Researcher: The target is a colicin immunity protein/pyocin immunity protein from Betaproteobacteria.

Target sequence: MNYLTYEAYLDEVTTLLTELYDLDDDAAIKLVMDAQEAEYFSPHDDHEEMRTLERAKEDAVALYQAKQNRNQTQHKQQLRVKGKKRT

Starting nanobody, numbered sequentially: DVQLQASGGGSVQAGGSLRLSCVASQNISDFLILGWYRQVPGSQRERVALIMDDETFYAGSVEGRFTISRDNAKNSIYLQMNNLKPEDSAVYYCRARRDDAYWGQGTQVTVSS

Predicted complex (target, then binder):
């Protein structure tokens, strides 16, 4: 039996986020829940073969990287908006 | 059941070095994450260094000073600790995780000023 249940899969991704990165439980849960709301995990819900430890590892890394990229993009957009208002 | 035996702790002056070892009773290649945590009395255990496949992950407070490594042939995980500081004083635990996590008994590291 190589496949996690859907709930166990999300729990594993959350656990990996807290293990690999400096995220507390609330931040890791939020990141996973936001991704779920955005349909990131819909294929994993539909297809049990996608719910493996190896893929959970990949998803944890990918979600964290996407979070860091969004933070940088939002910061840059704030600076651009302030610059435009100067004129 | 997995047994982990940590060793190599001791007392050292600030600026010194120590090397921790952890020997596992099963092949360490079977685990998803291998690593070291530490705990001072009254606090939660905190991550120090982890290895997942070929990638290493460090707490910011130890990055550049500590190096985690493994030797699959000896079923052993190591933590090289250089430029030690008093705030590094703690009990150090090795951990191995696949579905469940397994912990070593801990080894005391004490760094004096």
């Amino acid at each position: 039996m190589n496949y996690l249940t859907y709930e166990a899969y999300l729990d594993e991704v959350t656990t990996l986020l807290t293990e690999l990165y400096d995220l507390d439980d609330d931040a890791a849960i939020k990141l996973v829940m936001d991704a779920q709301e955005a349909e990131y995990f819909s294929p994993h819900d539909d297809h049990e073969e996608m719910r493996t430890l190896e893929r959970a590892k990949e998803d944890a890394v990918a979600l964290y990287q996407a979070k860091q990229n969004r933070n940088q993009t939002q910061h840059k957009q704030q600076l651009r908006v302030k610059g435009k208002k100067r004129t | 059941d997995v047994q982990l035996q940590a060793s190599g702790g001791g007392s050292v002056q600030a600026g010194g070095s120590l090397r921790l070892s952890c020997v596992a009773s099963q092949n360490i290649s079977d685990f998803l994450i291998l690593g070291w945590y530490r705990q001072v009395p009254g606090s939660q255990r905190e991550r120090v260094a982890l290895i997942m496949d070929d990638e290493t992950f460090y707490a910011g407070s130890v990055e550049g000073r500590f190096t985690i490594s493994r030797d699959n042939a000896k079923n052993s995980i190591y933590l090289q600790m250089n430029n030690l500081k008093p705030e590094d004083s703690a009990v150090y635990y090795c951990r191995a995780r696949r579905d469940d996590a397994y912990w070593g008994q801990g080894t005391q590291v004490t760094v004096s000023s």

Modeller: All structures and effects on binding here are computed predictions, not measurements.

Researcher: The binder's Leu32, in CDR1, packs against the target's Leu16 and Lys57. Does Leu32→Val increase binding, decrease it or leave it unchanged?

Modeller: Predicted binding increases, so this variant becomes the baseline. Valine rests on the target's Leu53 instead, while the binder's Arg47 loses its salt bridge to the target's Asp22. The shorter side chain may settle more easily here, though the contacts don't clearly explain the gain.

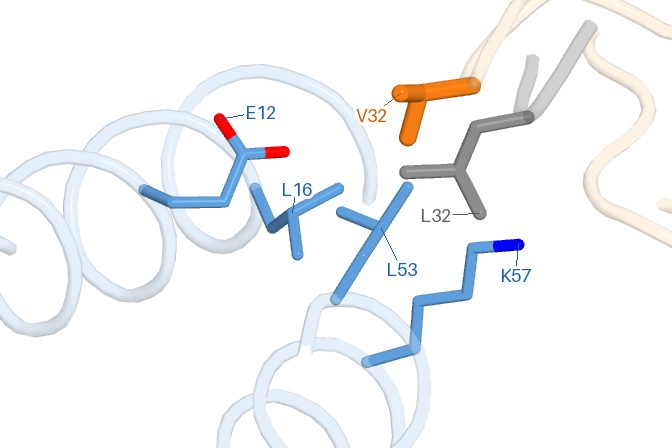
Leu32→Val near the target's Glu12, Leu16, Leu53 and Lys57, with the old side chain gray, the new one orange and target residues blue. Here and below, any dashes link polar atoms that lie close in one sampled model; the text goes by what most predictions agree on, which may be fewer bonds.

Researcher: In the binder's CDR2, Leu50 touches the target's Glu19 and Leu20, and Met52 touches its Leu20 and Lys57. Can I order Leu50→Val + Met52→Ser without losing binding?

Modeller: Yes, binding is expected to improve, and both mutations join the baseline. Val50 keeps the Leu20 contact, and Ser52 hydrogen-bonds to the target's Lys57. The binder's Arg47 gains contacts with the target's Glu19 and Tyr21, though Val32 leaves the target's Leu53. Smaller side chains may let this face sit closer, but neither mutation can be credited alone.

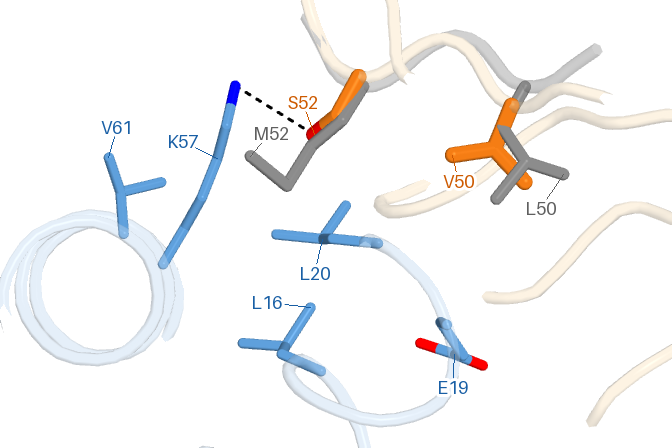
Leu50→Val + Met52→Ser beside the target's Leu16, Glu19, Leu20, Lys57 and Val61.

Researcher: The binder's Asp99, in CDR3, makes no lasting contact with the target. Where does Asp99→Glu stand relative to the baseline?

Modeller: About level in predicted binding, so the baseline stays. Glutamate finds no steady partner either, and keeping the same charge away from the interface probably changes little.

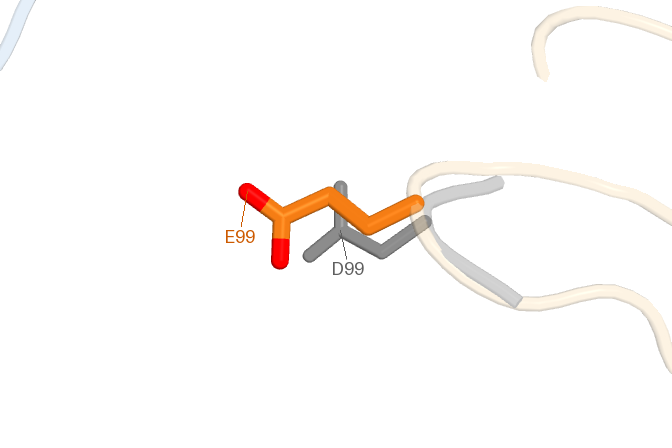
Asp99→Glu, with no target residue near enough to draw.

Researcher: The binder's Asp53 forms a salt bridge with the target's Lys57, and its Arg97 bridges to the target's Glu12 and Glu19. If built, would Asp53→Asn + Arg97→Gly beat the baseline?

Modeller: Probably not; it is predicted to fall far short, with no reliable placement on the target. Both mutations remove a charge that has an opposite partner, which plausibly explains the drop, but their shares can't be separated.

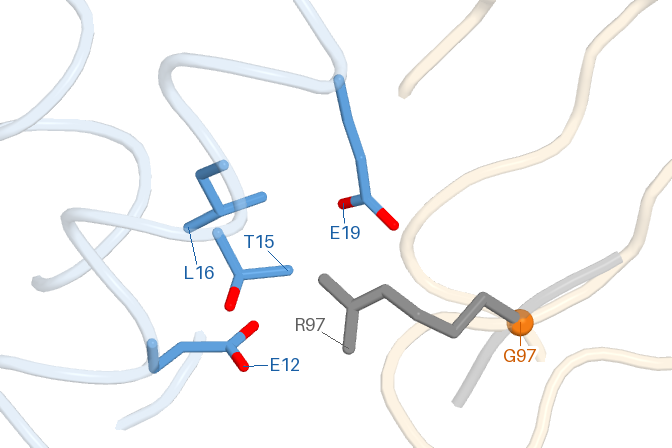
Arg97→Gly, with the variant laid onto the earlier pose, near the target's Glu12, Thr15, Leu16 and Glu19.

Researcher: The binder's Val50 lies against the target's Leu20, and Ser52 hydrogen-bonds to the target's Lys57. With Val50→Glu + Ser52→Ala, does it hold on any differently?

Modeller: Yes, its predicted hold is much weaker, and how it would sit is uncertain. Glutamate puts a negative charge by a leucine and near the target's acidic Glu19, while alanine removes a hydrogen-bonding hydroxyl. Either could be responsible.

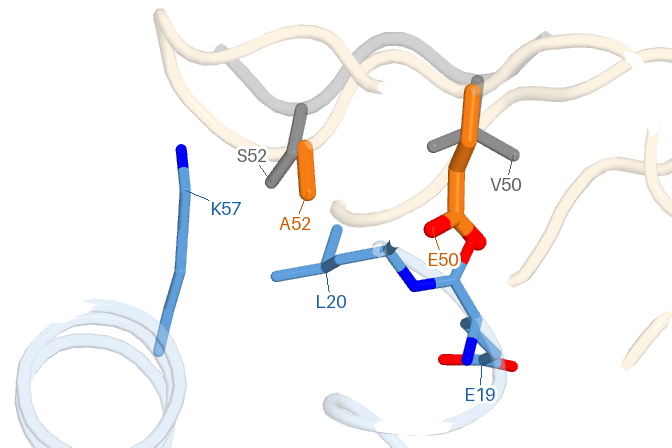
Val50→Glu + Ser52→Ala, laid onto the earlier pose, near the target's Glu19, Leu20 and Lys57.

Researcher: The binder's Phe57, in CDR2, covers the target's Leu20, Tyr21 and Lys57, sharing Leu20 with Val50. How would you classify the effect of Val50→Lys + Phe57→Ser?

Modeller: As a large predicted decrease, without a trustworthy bound arrangement. Together the mutations replace nonpolar surface with charged and polar groups, probably leaving the target's Leu20 poorly covered.

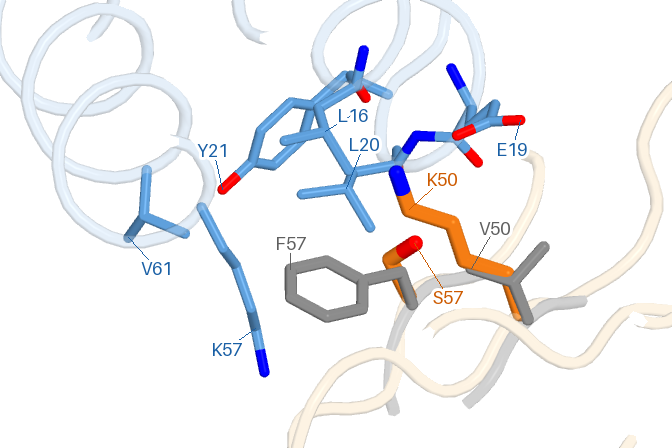
Val50→Lys + Phe57→Ser, laid onto the earlier pose, near the target's Glu19, Leu20, Tyr21 and Lys57.

Researcher: Is Phe57→Tyr, at that same contact with the target's Leu20, Tyr21 and Lys57, safe to order?

Modeller: Yes, predicted binding holds about steady, and the baseline keeps phenylalanine. Tyrosine still packs against Leu20 and Tyr21, though no longer against Lys57. The ring seems to do the work, with the hydroxyl adding nothing evident.

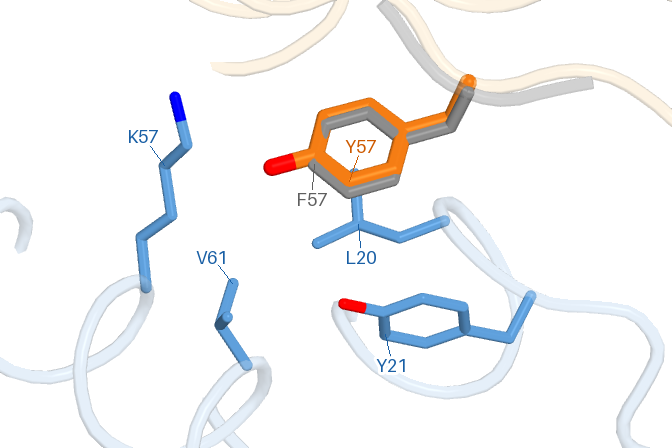
Phe57→Tyr beside the target's Leu20, Tyr21, Lys57 and Val61.

Researcher: The binder's Ala59, in CDR2, only grazes the target's Asp22. Where does Ala59→Tyr stand?

Modeller: Behind the baseline in the predictions. Tyrosine packs against the target's Leu20 and hydrogen-bonds to its backbone, and a few other contacts form. But the binder's Val50 comes off Leu20, Ser52 loses a hydrogen bond to the target's Lys57, and Asp53 loses its salt bridge there. The bulky ring may shift CDR2, costing more than it adds.

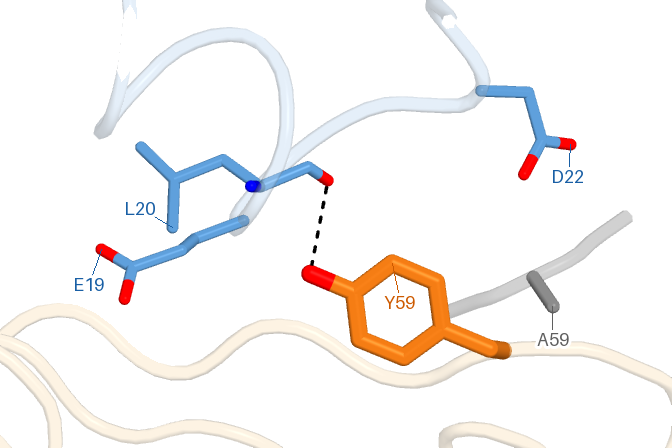
Ala59→Tyr near the target's Glu19, Leu20 and Asp22.

Researcher: The binder's Arg97 pairs with the target's Glu12 and Glu19 and also packs against Glu19. Would Arg97→Lys outdo the baseline?

Modeller: Probably not; the modelled binding is far poorer. Lysine keeps both salt bridges but packs against the target's Leu53 instead. The binder's Ile33 also leaves Glu19, while Val32 meets the target's Leu53 and Glu54. Charge alone appears insufficient, and arginine's broad, flat guanidinium group may hold the binder in a better position.

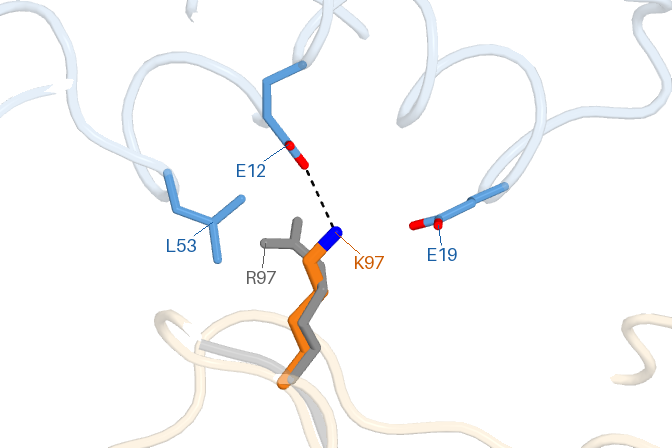
Arg97→Lys, with the old binder laid onto the new pose, near the target's Glu12, Glu19 and Leu53.

Researcher: If we swap in Asp53→Glu, where the binder's aspartate pairs with the target's Lys57, does the grip change?

Modeller: Yes, the predicted grip weakens sharply, and no convincing pose emerges. The charge is the same, so the extra length may suit this part of CDR2 poorly, but there are no dependable contacts to confirm that.

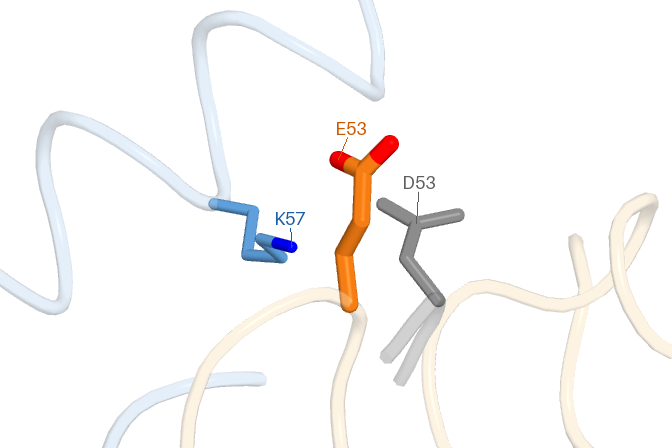
Asp53→Glu and the target's Lys57.

Researcher: Back to the binder's Phe57, lying across the target's Leu20, Tyr21 and Lys57. Does Phe57→Val raise binding, lower it or neither?

Modeller: It lowers predicted binding greatly. Valine reaches only Leu20, and the binder's Arg47 loses its packing against the target's Glu19 and Tyr21, along with its hydrogen bond to the Tyr21 backbone. Valine is probably too small to cover the patch and support that neighbouring arginine.

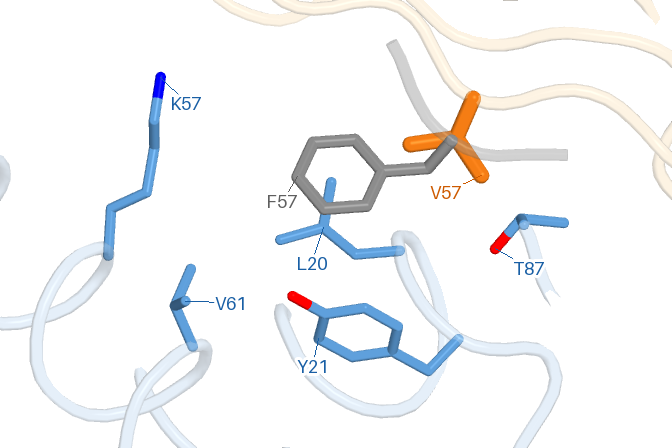
Phe57→Val with the target's Leu20, Tyr21, Lys57 and Val61.

Researcher: The binder's Ile33, in CDR1, sits against the target's Leu16 and Glu19. Can I order Ile33→Phe without worry?

Modeller: No, binding is expected to drop steeply. The ring touches the target's Leu16, Leu20, Leu53 and Lys57, but the binder's Arg97 loses both its salt bridge and its packing with Glu19, and Ser52 stops packing against the target's Lys57. The added bulk likely displaces more valuable interactions than it makes.

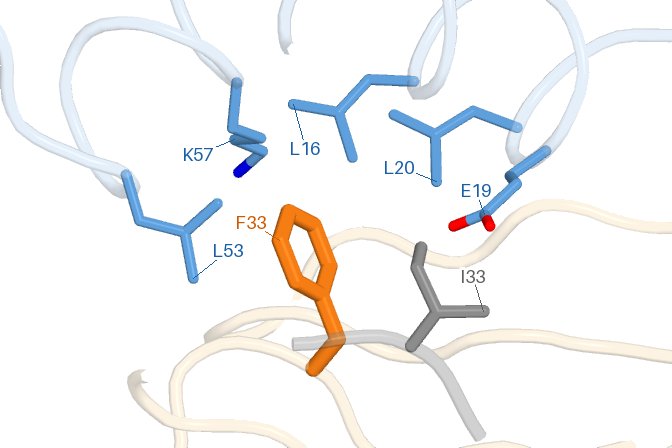
Ile33→Phe among the target's Leu16, Glu19, Leu20, Leu53 and Lys57.

Researcher: How does Phe57→Ile compare, again replacing the binder's ring over the target's Leu20, Tyr21 and Lys57?

Modeller: Far behind the baseline, as computed. Isoleucine touches Leu20 and Tyr21, yet the binder's Arg47 loses its packing on the target's Glu19 and its bond to the Tyr21 backbone. The binder's Gly60 also loses a backbone hydrogen bond to the target's Asp22. A branched side chain apparently can't stand in for a flat ring.

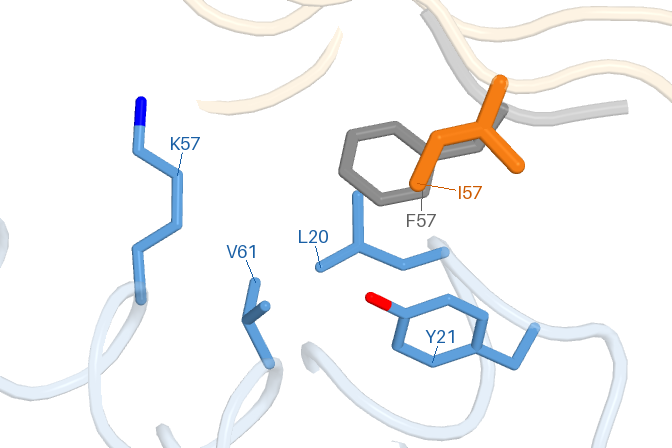
Phe57→Ile near the target's Leu20, Tyr21, Lys57 and Val61.

Researcher: Would Phe57→Ser on its own, at that same patch, beat the baseline?

Modeller: Probably not; it is predicted to be much worse. Serine hydrogen-bonds to the backbone of the target's Leu20 but gives up the ring's packing, and the binder's Arg47 loses its bonds to the Leu20 and Tyr21 backbone. So this mutation could account for the drop with Val50→Lys + Phe57→Ser, leaving the lysine's effect unknown.

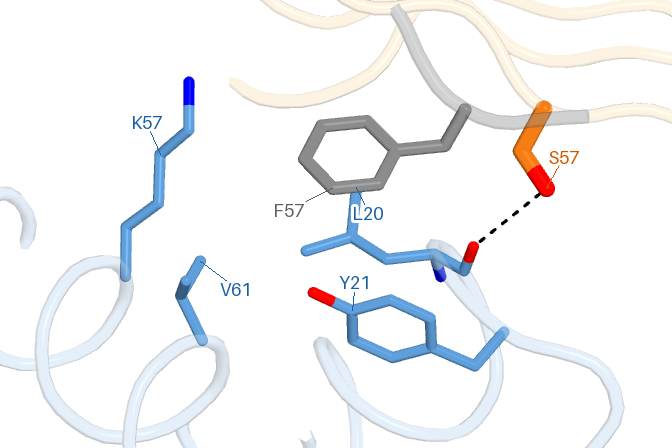
Phe57→Ser near the target's Leu20, Tyr21, Lys57 and Val61.

Researcher: The binder's Val32 now just brushes the target's Glu12, Leu16 and Leu53. Does Val32→Leu, restoring the original residue, alter its hold?

Modeller: Yes, it is predicted to hold on better, and this becomes the baseline. Leucine packs against Leu16 and Leu53, while the binder's Arg98 gains packing on Leu53 and a salt bridge to the target's Glu54. The binder's Val50 loses the target's Leu20, and Asp53 its bridge to the target's Lys57. Valine was favored before CDR2 changed, so the preferred size here seems to depend on the rest of the interface.

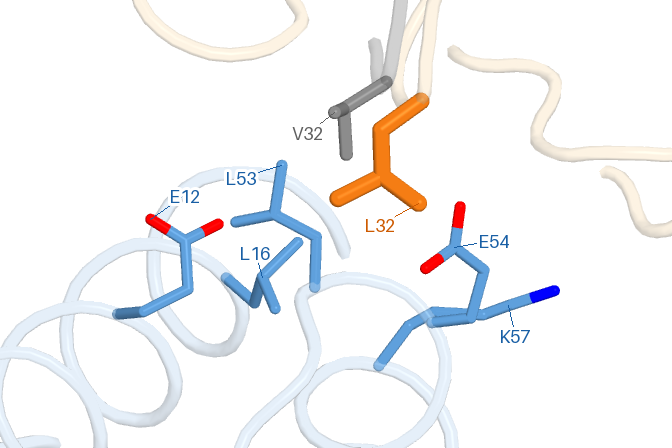
Val32→Leu beside the target's Glu12, Leu16, Leu53, Glu54 and Lys57.

Researcher: The binder's Ser52 packs against the target's Lys57 and makes a backbone hydrogen bond with it, while Ala59 skims the target's Asp22. How would you classify Ser52→Gln + Ala59→Phe?

Modeller: Predicted binding is greatly decreased, and the binder's placement is unreliable. Both mutations add bulk to CDR2 and may crowd it, but neither can be singled out.

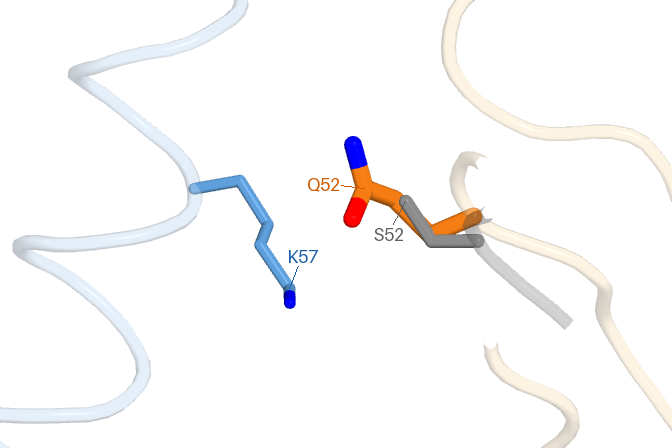
Ser52→Gln and the target's Lys57.

Researcher: Could I order Ser52→Trp, at the same contact with the target's Lys57, and keep binding?

Modeller: No, expect a large predicted loss. Tryptophan packs against the target's Leu16, Leu53 and Lys57, but the backbone hydrogen bond disappears. The binder's Leu32 leaves Leu16, and Arg98 leaves the target's Leu53 and Glu54. The large ring probably intrudes on surface those residues were using.

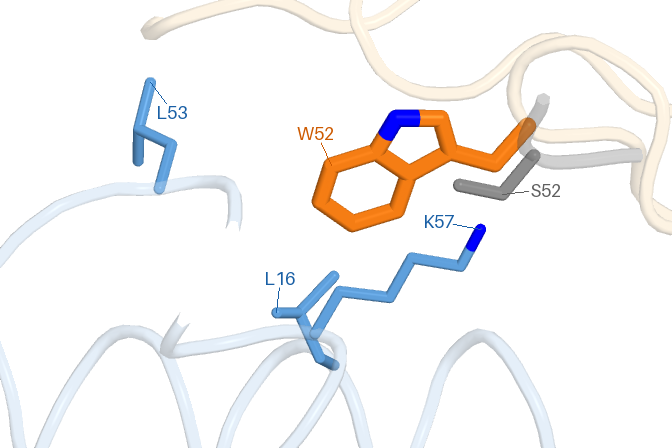
Ser52→Trp against the target's Leu16, Leu53 and Lys57.

Researcher: And where does Ser52→Glu stand, again replacing the binder's serine beside the target's Lys57?

Modeller: Behind the baseline in modelled binding. Glutamate forms a salt bridge with Lys57, but the backbone hydrogen bond goes. The binder's Leu32 comes off the target's Leu16 and Leu53, and Phe57 off the target's Val61. Even with a matching charge, a longer side chain seems to spoil the close fit.

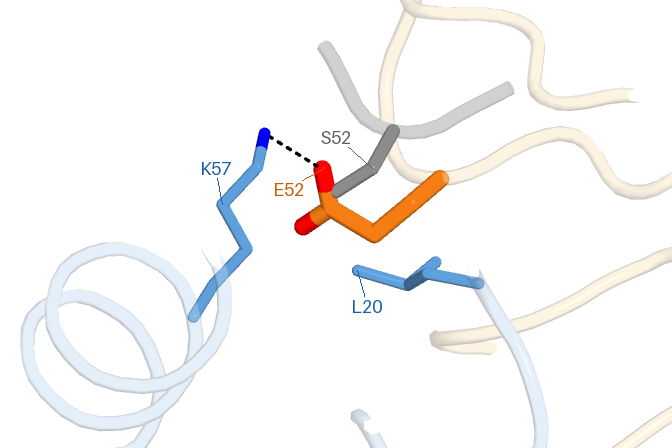
Ser52→Glu near the target's Leu20 and Lys57.

Researcher: The binder's Phe57 now rests on the target's Leu20, Tyr21 and Val61. Would Phe57→Leu come out ahead?

Modeller: Probably not; the prediction puts it far behind. Leucine keeps Leu20 and Tyr21 but misses Val61, and the binder's Arg47 again stops packing on the target's Glu19. At the target's Lys57, the binder's Asp53 regains a salt bridge, while Glu55 loses one and Ser52 loses its packing. Being nonpolar isn't enough, which again points to the ring's shape.

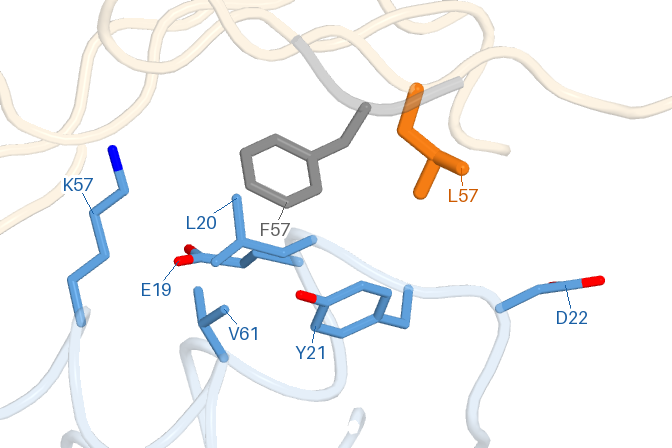
Phe57→Leu near the target's Glu19, Leu20, Tyr21, Asp22, Lys57 and Val61.

Researcher: Which design is best overall?

Modeller: The one with Leu50→Val + Met52→Ser, with Leu32 restored. Its predicted binding is far better than the starting design's, and its interface is modelled with confidence.

Final sequence: DVQLQASGGGSVQAGGSLRLSCVASQNISDFLILGWYRQVPGSQRERVAVISDDETFYAGSVEGRFTISRDNAKNSIYLQMNNLKPEDSAVYYCRARRDDAYWGQGTQVTVSS

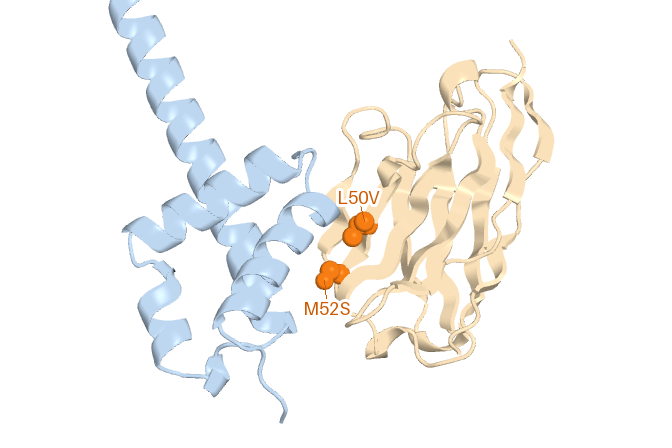
The final complex, with the target pale blue, the binder pale orange and side chains that differ from the start as orange spheres.

Researcher: What does this target want from a binder?

Modeller: The predictions favor close nonpolar packing bordered by matched charges. Binder position 57 needs an aromatic ring, phenylalanine or tyrosine, over the target's Leu20 and Tyr21. The binder's Leu32 and Ile33 cover the target's Leu16, with Leu32 also reaching Leu53. In CDR2, the favored combination is Val50 with a small Ser52 against the target's Lys57, which also pairs with the binder's Glu55.

Arginines meet the target's acidic residues: Arg97 pairs with Glu12 and Glu19, Arg95 with Glu19, and Arg98 with Glu54. The framework's Arg47 pairs with the target's Asp22 and bonds to the backbone from Glu19 to Tyr21. Of these arginines, only Arg97 is tested by mutation.

The predictions disfavor extra bulk at binder positions 33, 52 and 59, even when it adds contacts, and the non-aromatic replacements tried at 57. They also warn against assuming that equal charge means equal fit, as Arg97→Lys and Asp53→Glu show.